Q: What surface of the target, a Flavobacteriaceae ACB domain-containing protein, does this nanobody cover?

Target: MTDLDKRFNKAFEIASAMTDVLPPDIMLRFYAFYTIGKSETNIHIPSGESPVRNGFKLNALFQYNHLSTDEAKEKYIEIVEKYTNQKID

Starting nanobody: QVQLVESGGGLVQAGGSLRLSCTASGYPLELSVMAWYRQAPGKERELVAAINSSGKTLYADSVKGRFTISRDNTKNTVSLQMDSLKPEDTAVYYCNAFRSSMSNRRFDNFWGQGTQVTVSS

Co-folded model of the target and the binder:
């Protein structure tokens, strides 16, 4: 596991523990960078969740689908650091 | 009264091909993100493929290289070519049209009724 991968996984742990309410466009950036960084395009509509959210998720993926996996990992780490005021090393 | 109507589903043997089509009435699709989702019994509905208004595509990992999404705005249709079909592709396939406007926070989100695809071994 690379240093980038360790930092990416740590960023996910930190983001998953967040309780702050962030603007929807910021949350969609978190989603898109994580999804591209994981190299998984698996979008599901869980029972009880609004199906319209998948449309916004697709838009965000299309906006950022030019990023490589490593670029997306780096951007994910950066956005988590910014919105949690933490350094991930 | 917007309707999306899927067609082209059916029974096919493993290794075979099907082409699904989705035609809209009452709504022009050309500015929408169009997508195909599928749902097998007891499972969540999952993305299969999507195509945006500029023609960029996204595919679920399980169908890359086997499925091709395309759109024809003059016929107000989106299609899914499914090749090298596997029993695991058995599901109801749904067409979805989504469009949002950031300026007024409006969105359109329409679903078809679904078409059954069954792949026998």
């Amino acid at each position: 596991m690379t240093d980038l991968d360790k930092r990416f996984n740590k960023a996910f742990e930190i983001a998953s523990a967040m309780t702050d309410v962030l603007p929807p466009d910021i949350m969609l950036r978190f989603y898109a960078f994580y999804t591209i960084g994981k190299s998984e395009t698996n979008i599901h509509i869980p029972s009880g969740e609004s199906p319209v959210r998948n449309g916004f998720k697709l838009n965000a993926l299309f906006q950022y689908n030019h990023l490589s996996t490593d670029e997306a990992k780096e951007k994910y780490i950066e956005i988590v650091e910014k919105y949690t005021n933490q350094k991930i090393d | 009264q917007v309707q999306l109507v899927e067609s082209g589903g059916g029974l096919v043997q493993a290794g075979g091909s099907l082409r699904l089509s989705c035609t809209a009435s009452g709504y022009p699709l050309e500015l929408s993100v169009m997508a195909w989702y599928r749902q097998a019994p007891g499972k969540e509905r999952e993305l299969v493929a999507a195509i945006n208004s500029s023609g960029k595509t996204l595919y679920a990992d399980s169908v890359k290289g086997r499925f091709t999404i395309s759109r024809d705005n003059t016929k107000n249709t989106v299609s899914l070519q499914m090749d090298s079909l596997k029993p695991e592709d058995t599901a109801v396939y749904y067409c979805n049209a989504f469009r949002s406007s950031m300026s007024n926070r409006r969105f359109d989100n329409f679903w078809g009724q679904g078409t059954q695809v069954t792949v026998s071994s």

A: It covers a largely hydrophobic helical face, running from the target's V52 to F62, and the neighbouring loop around I43 and I45. Nanobody numbering is sequential. Every structure and binding effect here is computed, not measured. Each trial mutates the reference, the design leading at that point.

Q: The first trial is A to H at position 35, in CDR1, where alanine grazes the target's L58. Does it sacrifice predicted binding strength?

A: Yes, heavily, and no reliable bound arrangement emerges. Histidine's polar ring probably needs more room than this site offers.

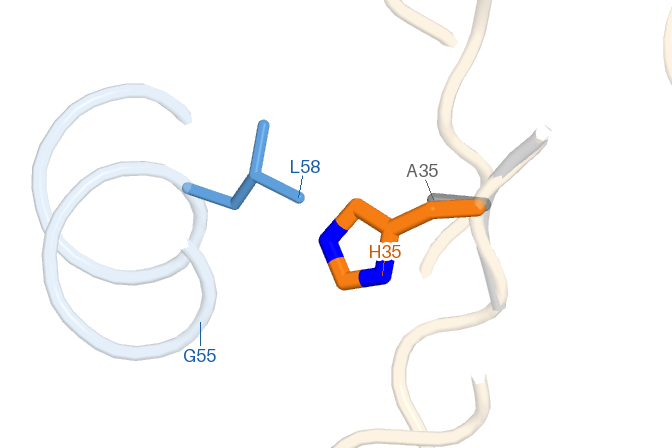
A to H at position 35, overlaid on the reference pose near target G55 and L58, with the old side chain gray, the new orange and target residues blue. Throughout, dashed lines are the polar contacts of just the one model drawn; the text follows the consensus of the predictions, so the two can differ.

Q: The binder's own L58, in CDR2, rests against target L61 and F62. How does L to D at position 58 affect the computed favourability of binding?

A: It drops sharply, leaving the docking uncertain. A carboxylate is likely costly to bury against hydrophobic side chains.

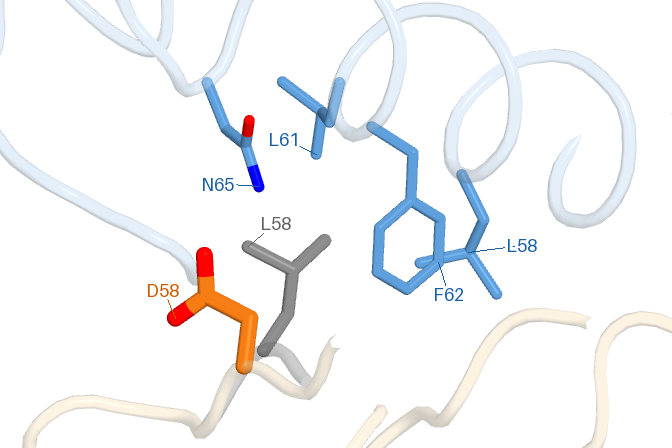
L to D at position 58, overlaid on the reference pose near target L58, L61, F62 and N65.

Q: Binder F98, in CDR3, lies over target V52, G55 and F56. Is the binder improved by F to L at position 98?

A: It appears not; predicted binding is much worse, with no dependable placement. Glycine leaves a hollow on a helix, which a flat ring may fill better than leucine.

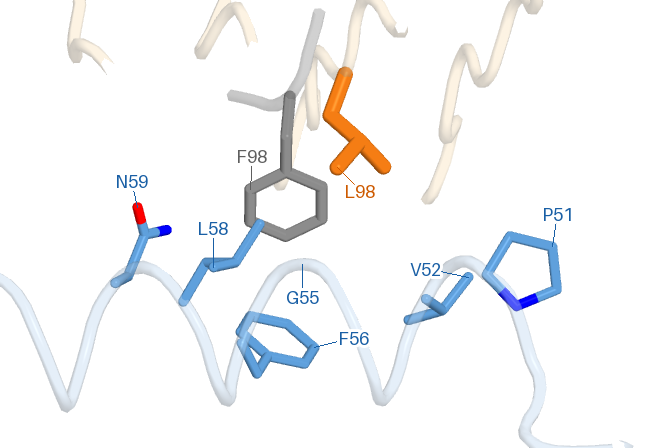
F to L at position 98, beside target V52, G55 and F56.

Q: Does F to S at position 98, over that same patch, sacrifice strength?

A: Yes, a large loss is predicted, and the pose becomes unreliable. Small, polar serine presumably leaves the patch uncovered.

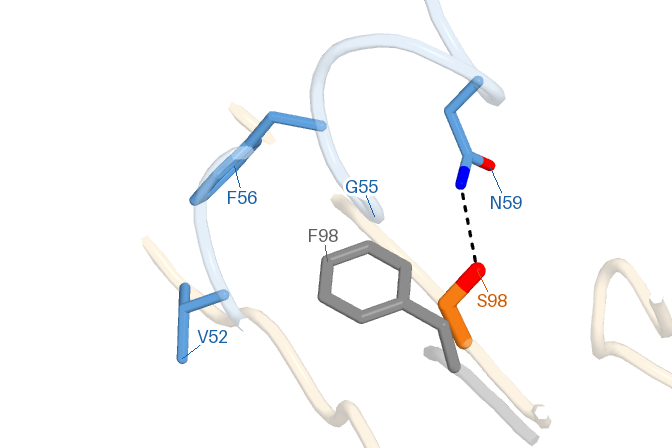
F to S at position 98, beside target V52, G55 and F56.

Q: Binder I51, in CDR2, only brushes target F62. How does I to R at position 51 affect favourability?

A: It goes down in the prediction. Arginine still just brushes F62, but binder S100 loses its hydrogen bond to target N59. Position 51 usually points into a nanobody's core, so a charge there might shift the loops.

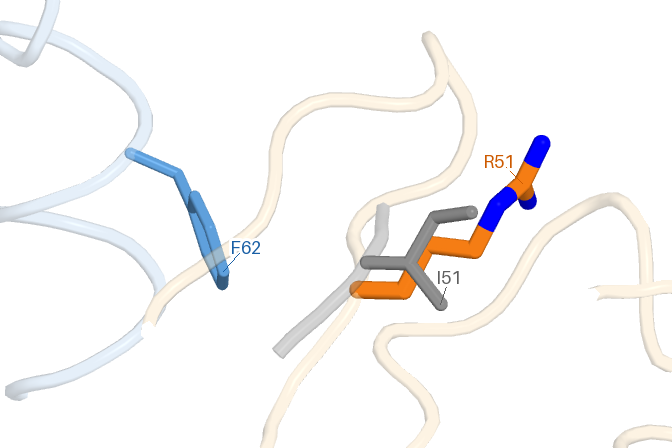
I to R at position 51, beside target F62.

Q: Is the binder improved by F to A at position 98, replacing the ring against target V52, G55 and F56?

A: It appears not; modelled binding worsens greatly and the complex is poorly defined. Alanine is nonpolar but probably too short to span the patch.

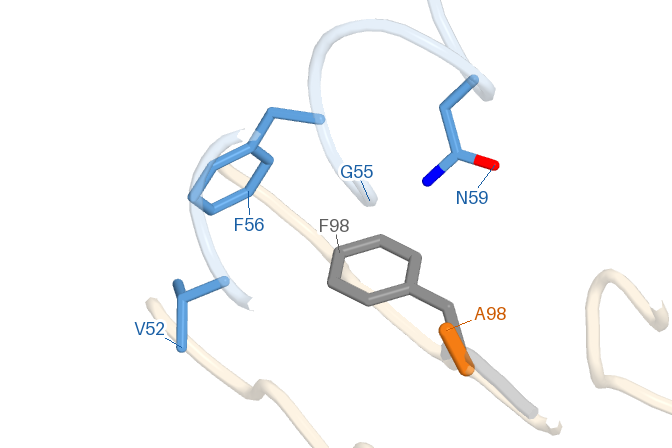
F to A at position 98, beside target V52, G55 and F56.

Q: Does L to F at position 58, where leucine meets target L61 and F62, sacrifice strength?

A: Yes, severely, by prediction, with no trustworthy pose. Phenylalanine is also hydrophobic, so shape seems to matter too.

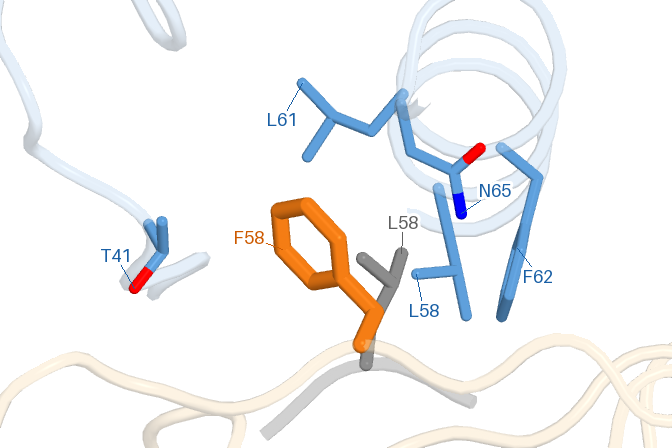
L to F at position 58, beside target L58, L61 and F62.

Q: How does L to S at position 58, against the same pair, affect favourability?

A: The computed value falls steeply, and the binder's placement is doubtful. Serine likely offers too little nonpolar surface.

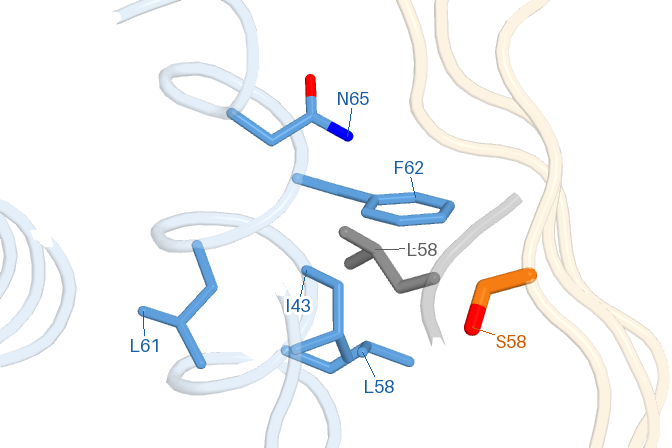
L to S at position 58, beside target L58, L61 and F62.

Q: Binder N52, in CDR2, sits against target F62. Is the binder improved by N to M at position 52?

A: It appears not; expected binding is far weaker, without a credible pose. Methionine generally suits aromatic neighbours, so asparagine's compact polar group may be doing something else, perhaps shaping the loop.

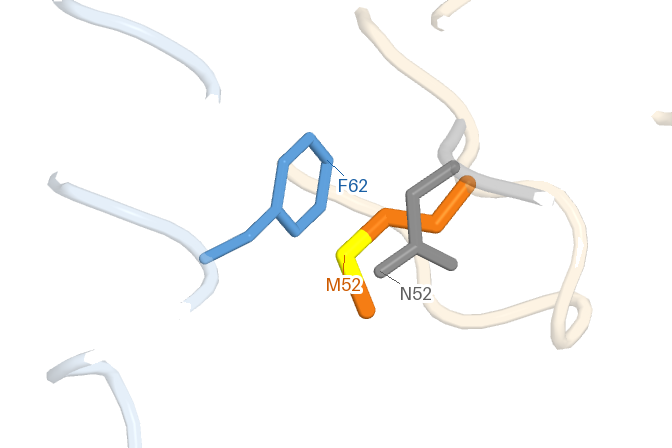
N to M at position 52, overlaid on the reference pose near target F62.

Q: Does L to R at position 58, again at the contact with target L61 and F62, sacrifice strength?

A: Yes, the predicted loss is large and the docking unresolved. Long, charged arginine seems ill suited to a site that takes leucine's size and shape.

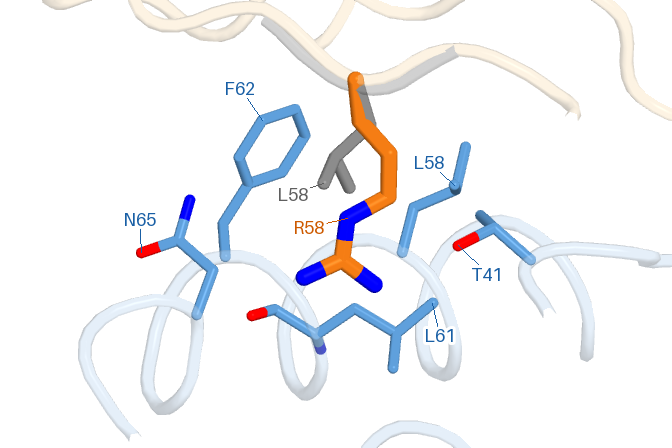
L to R at position 58, overlaid on the reference pose near target L61, F62 and N65.

Q: Binder K56, in CDR2, also leans on target F62. How does K to R at position 56 affect favourability?

A: It is essentially unaffected in the prediction, so lysine stays. Arginine keeps the F62 contact, probably because both offer a long chain with a positive tip.

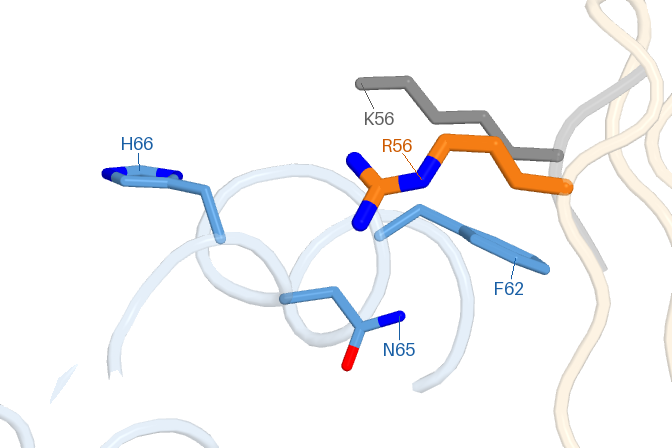
K to R at position 56, beside target F62, N65 and H66.

Q: Is the binder improved by N to T at position 52, where asparagine touches target F62?

A: It appears not; computed binding is much poorer and the pose uncertain. Threonine is small and polar too, so the amide's particular geometry may matter.

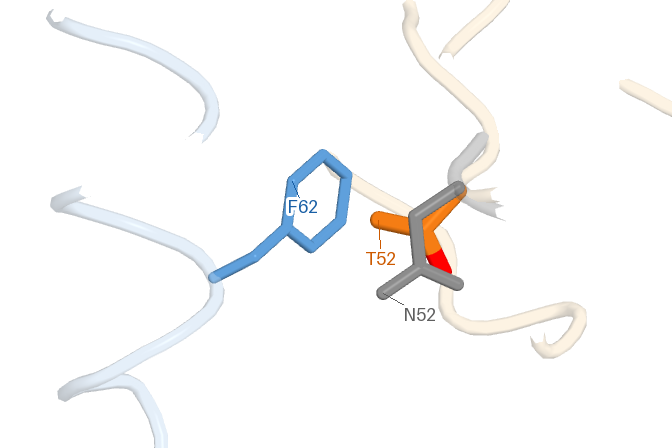
N to T at position 52, overlaid on the reference pose near target F62.

Q: Does N to V at position 52, at that same contact, sacrifice strength?

A: Yes, predicted strength plunges, with no convincing arrangement. Like methionine and threonine, valine lacks the amide, although the contacts don't show why that would matter.

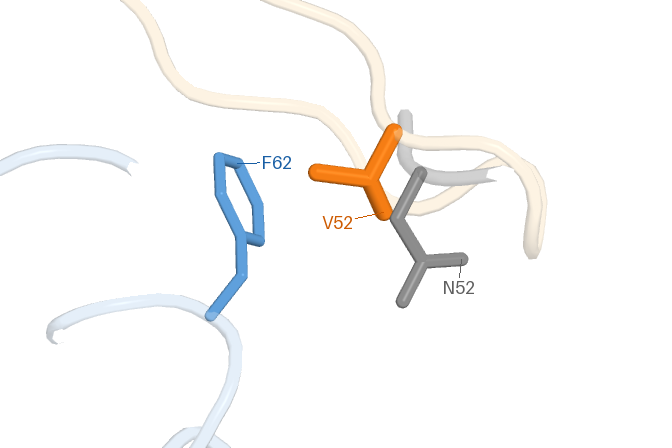
N to V at position 52, beside target F62.

Q: Binder N109, in CDR3, touches target V52. How does N to I at position 109 affect favourability?

A: It goes up in the prediction, and this variant becomes the reference. Isoleucine keeps V52 and also reaches target P51. Both are nonpolar, so a hydrocarbon side chain plausibly suits them better than an amide.

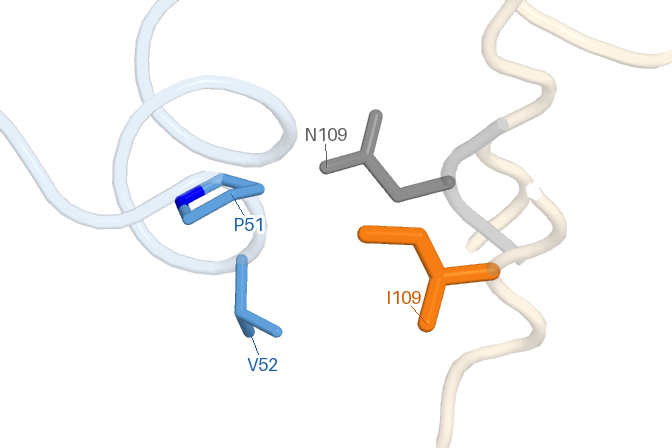
N to I at position 109, beside target P51 and V52.

Q: With I109 in place, is the binder improved by F to W at position 98, where the ring covers target V52, G55 and F56?

A: It appears not; modelled binding is far worse, with no reliable docking. Tryptophan may be too bulky, suggesting that fit matters beyond aromatic character.

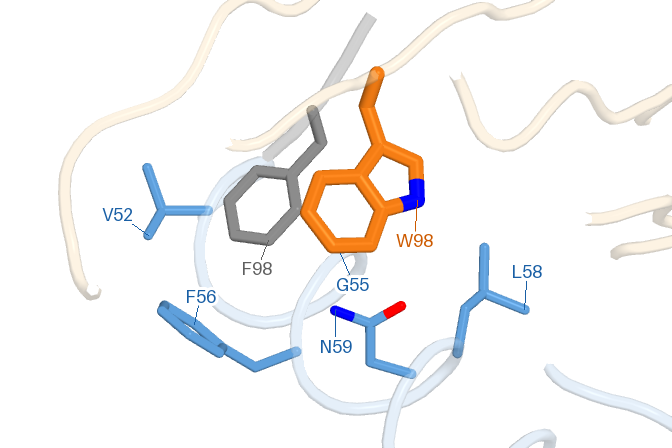
F to W at position 98, beside target V52, G55 and F56.

Q: Binder Y59, in CDR2, lightly touches target I43 and I45. Does Y to W at position 59 sacrifice strength?

A: No, predicted strength improves, and W59 joins I109 in the reference. Its backbone hydrogen-bonds to target N42, while binder D61 gains a hydrogen bond to N42 and binder K64 one to the backbone of target T41. None uses the new ring, so tryptophan may act indirectly, changing how the target's loop lies.

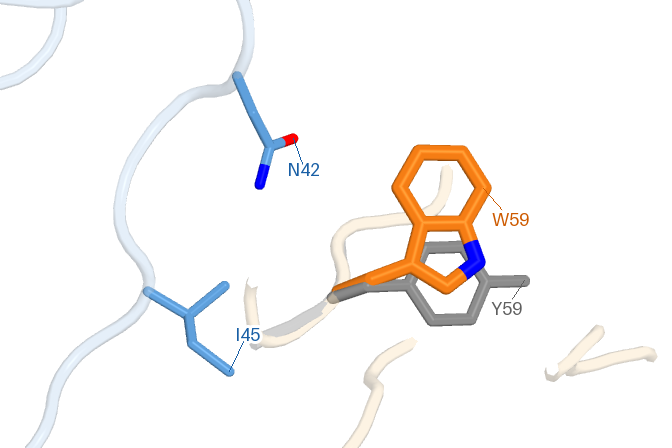
Y to W at position 59, beside target N42 and I45.

Q: How does F to R at position 98, at the contact with target V52, G55 and F56, affect favourability?

A: It is predicted to fall far below the reference, with no dependable pose. This nonpolar patch probably cannot compensate for burying a charge.

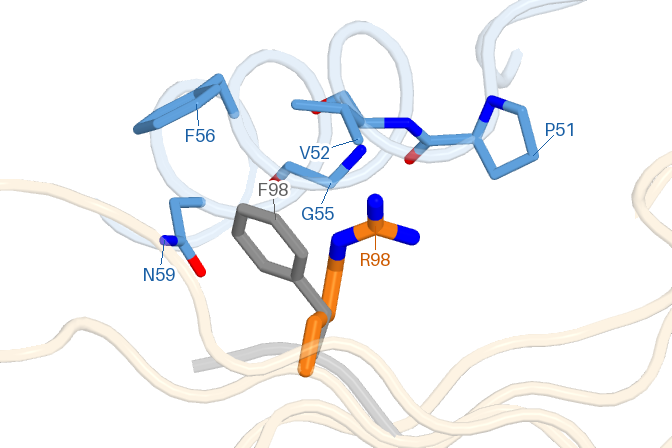
F to R at position 98, overlaid on the reference pose near target V52, G55 and F56.

Q: Which design comes out best overall?

A: The one carrying N to I at position 109 and Y to W at position 59. Its predicted binding is far better than the starting design's, with a confidently modelled interface.

Final nanobody: QVQLVESGGGLVQAGGSLRLSCTASGYPLELSVMAWYRQAPGKERELVAAINSSGKTLWADSVKGRFTISRDNTKNTVSLQMDSLKPEDTAVYYCNAFRSSMSNRRFDIFWGQGTQVTVSS

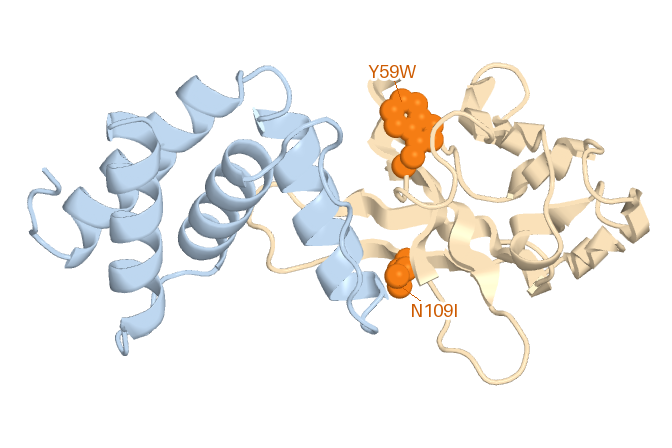
The final complex, with the target pale blue, the binder pale orange and the mutated side chains as orange spheres.

Q: What does this target want from a binder?

A: The predictions favour closely fitted nonpolar side chains along its helix: phenylalanine at binder position 98 over target V52, G55 and F56, leucine at binder 58 against target L61 and F62, and isoleucine at binder 109 against target P51 and V52. Beside target F62, they favour asparagine at binder 52 and accept lysine or arginine at 56.

At the target's loop, they favour tryptophan at binder 59, accompanied by hydrogen bonds to target T41 and N42. Binder V33, A50 and F107 add nonpolar contacts on the helix, though no trial tests them.

The predictions argue against histidine at binder 35, arginine at 51, and replacing binder N52, L58 or F98, where even hydrophobic substitutes fare much worse.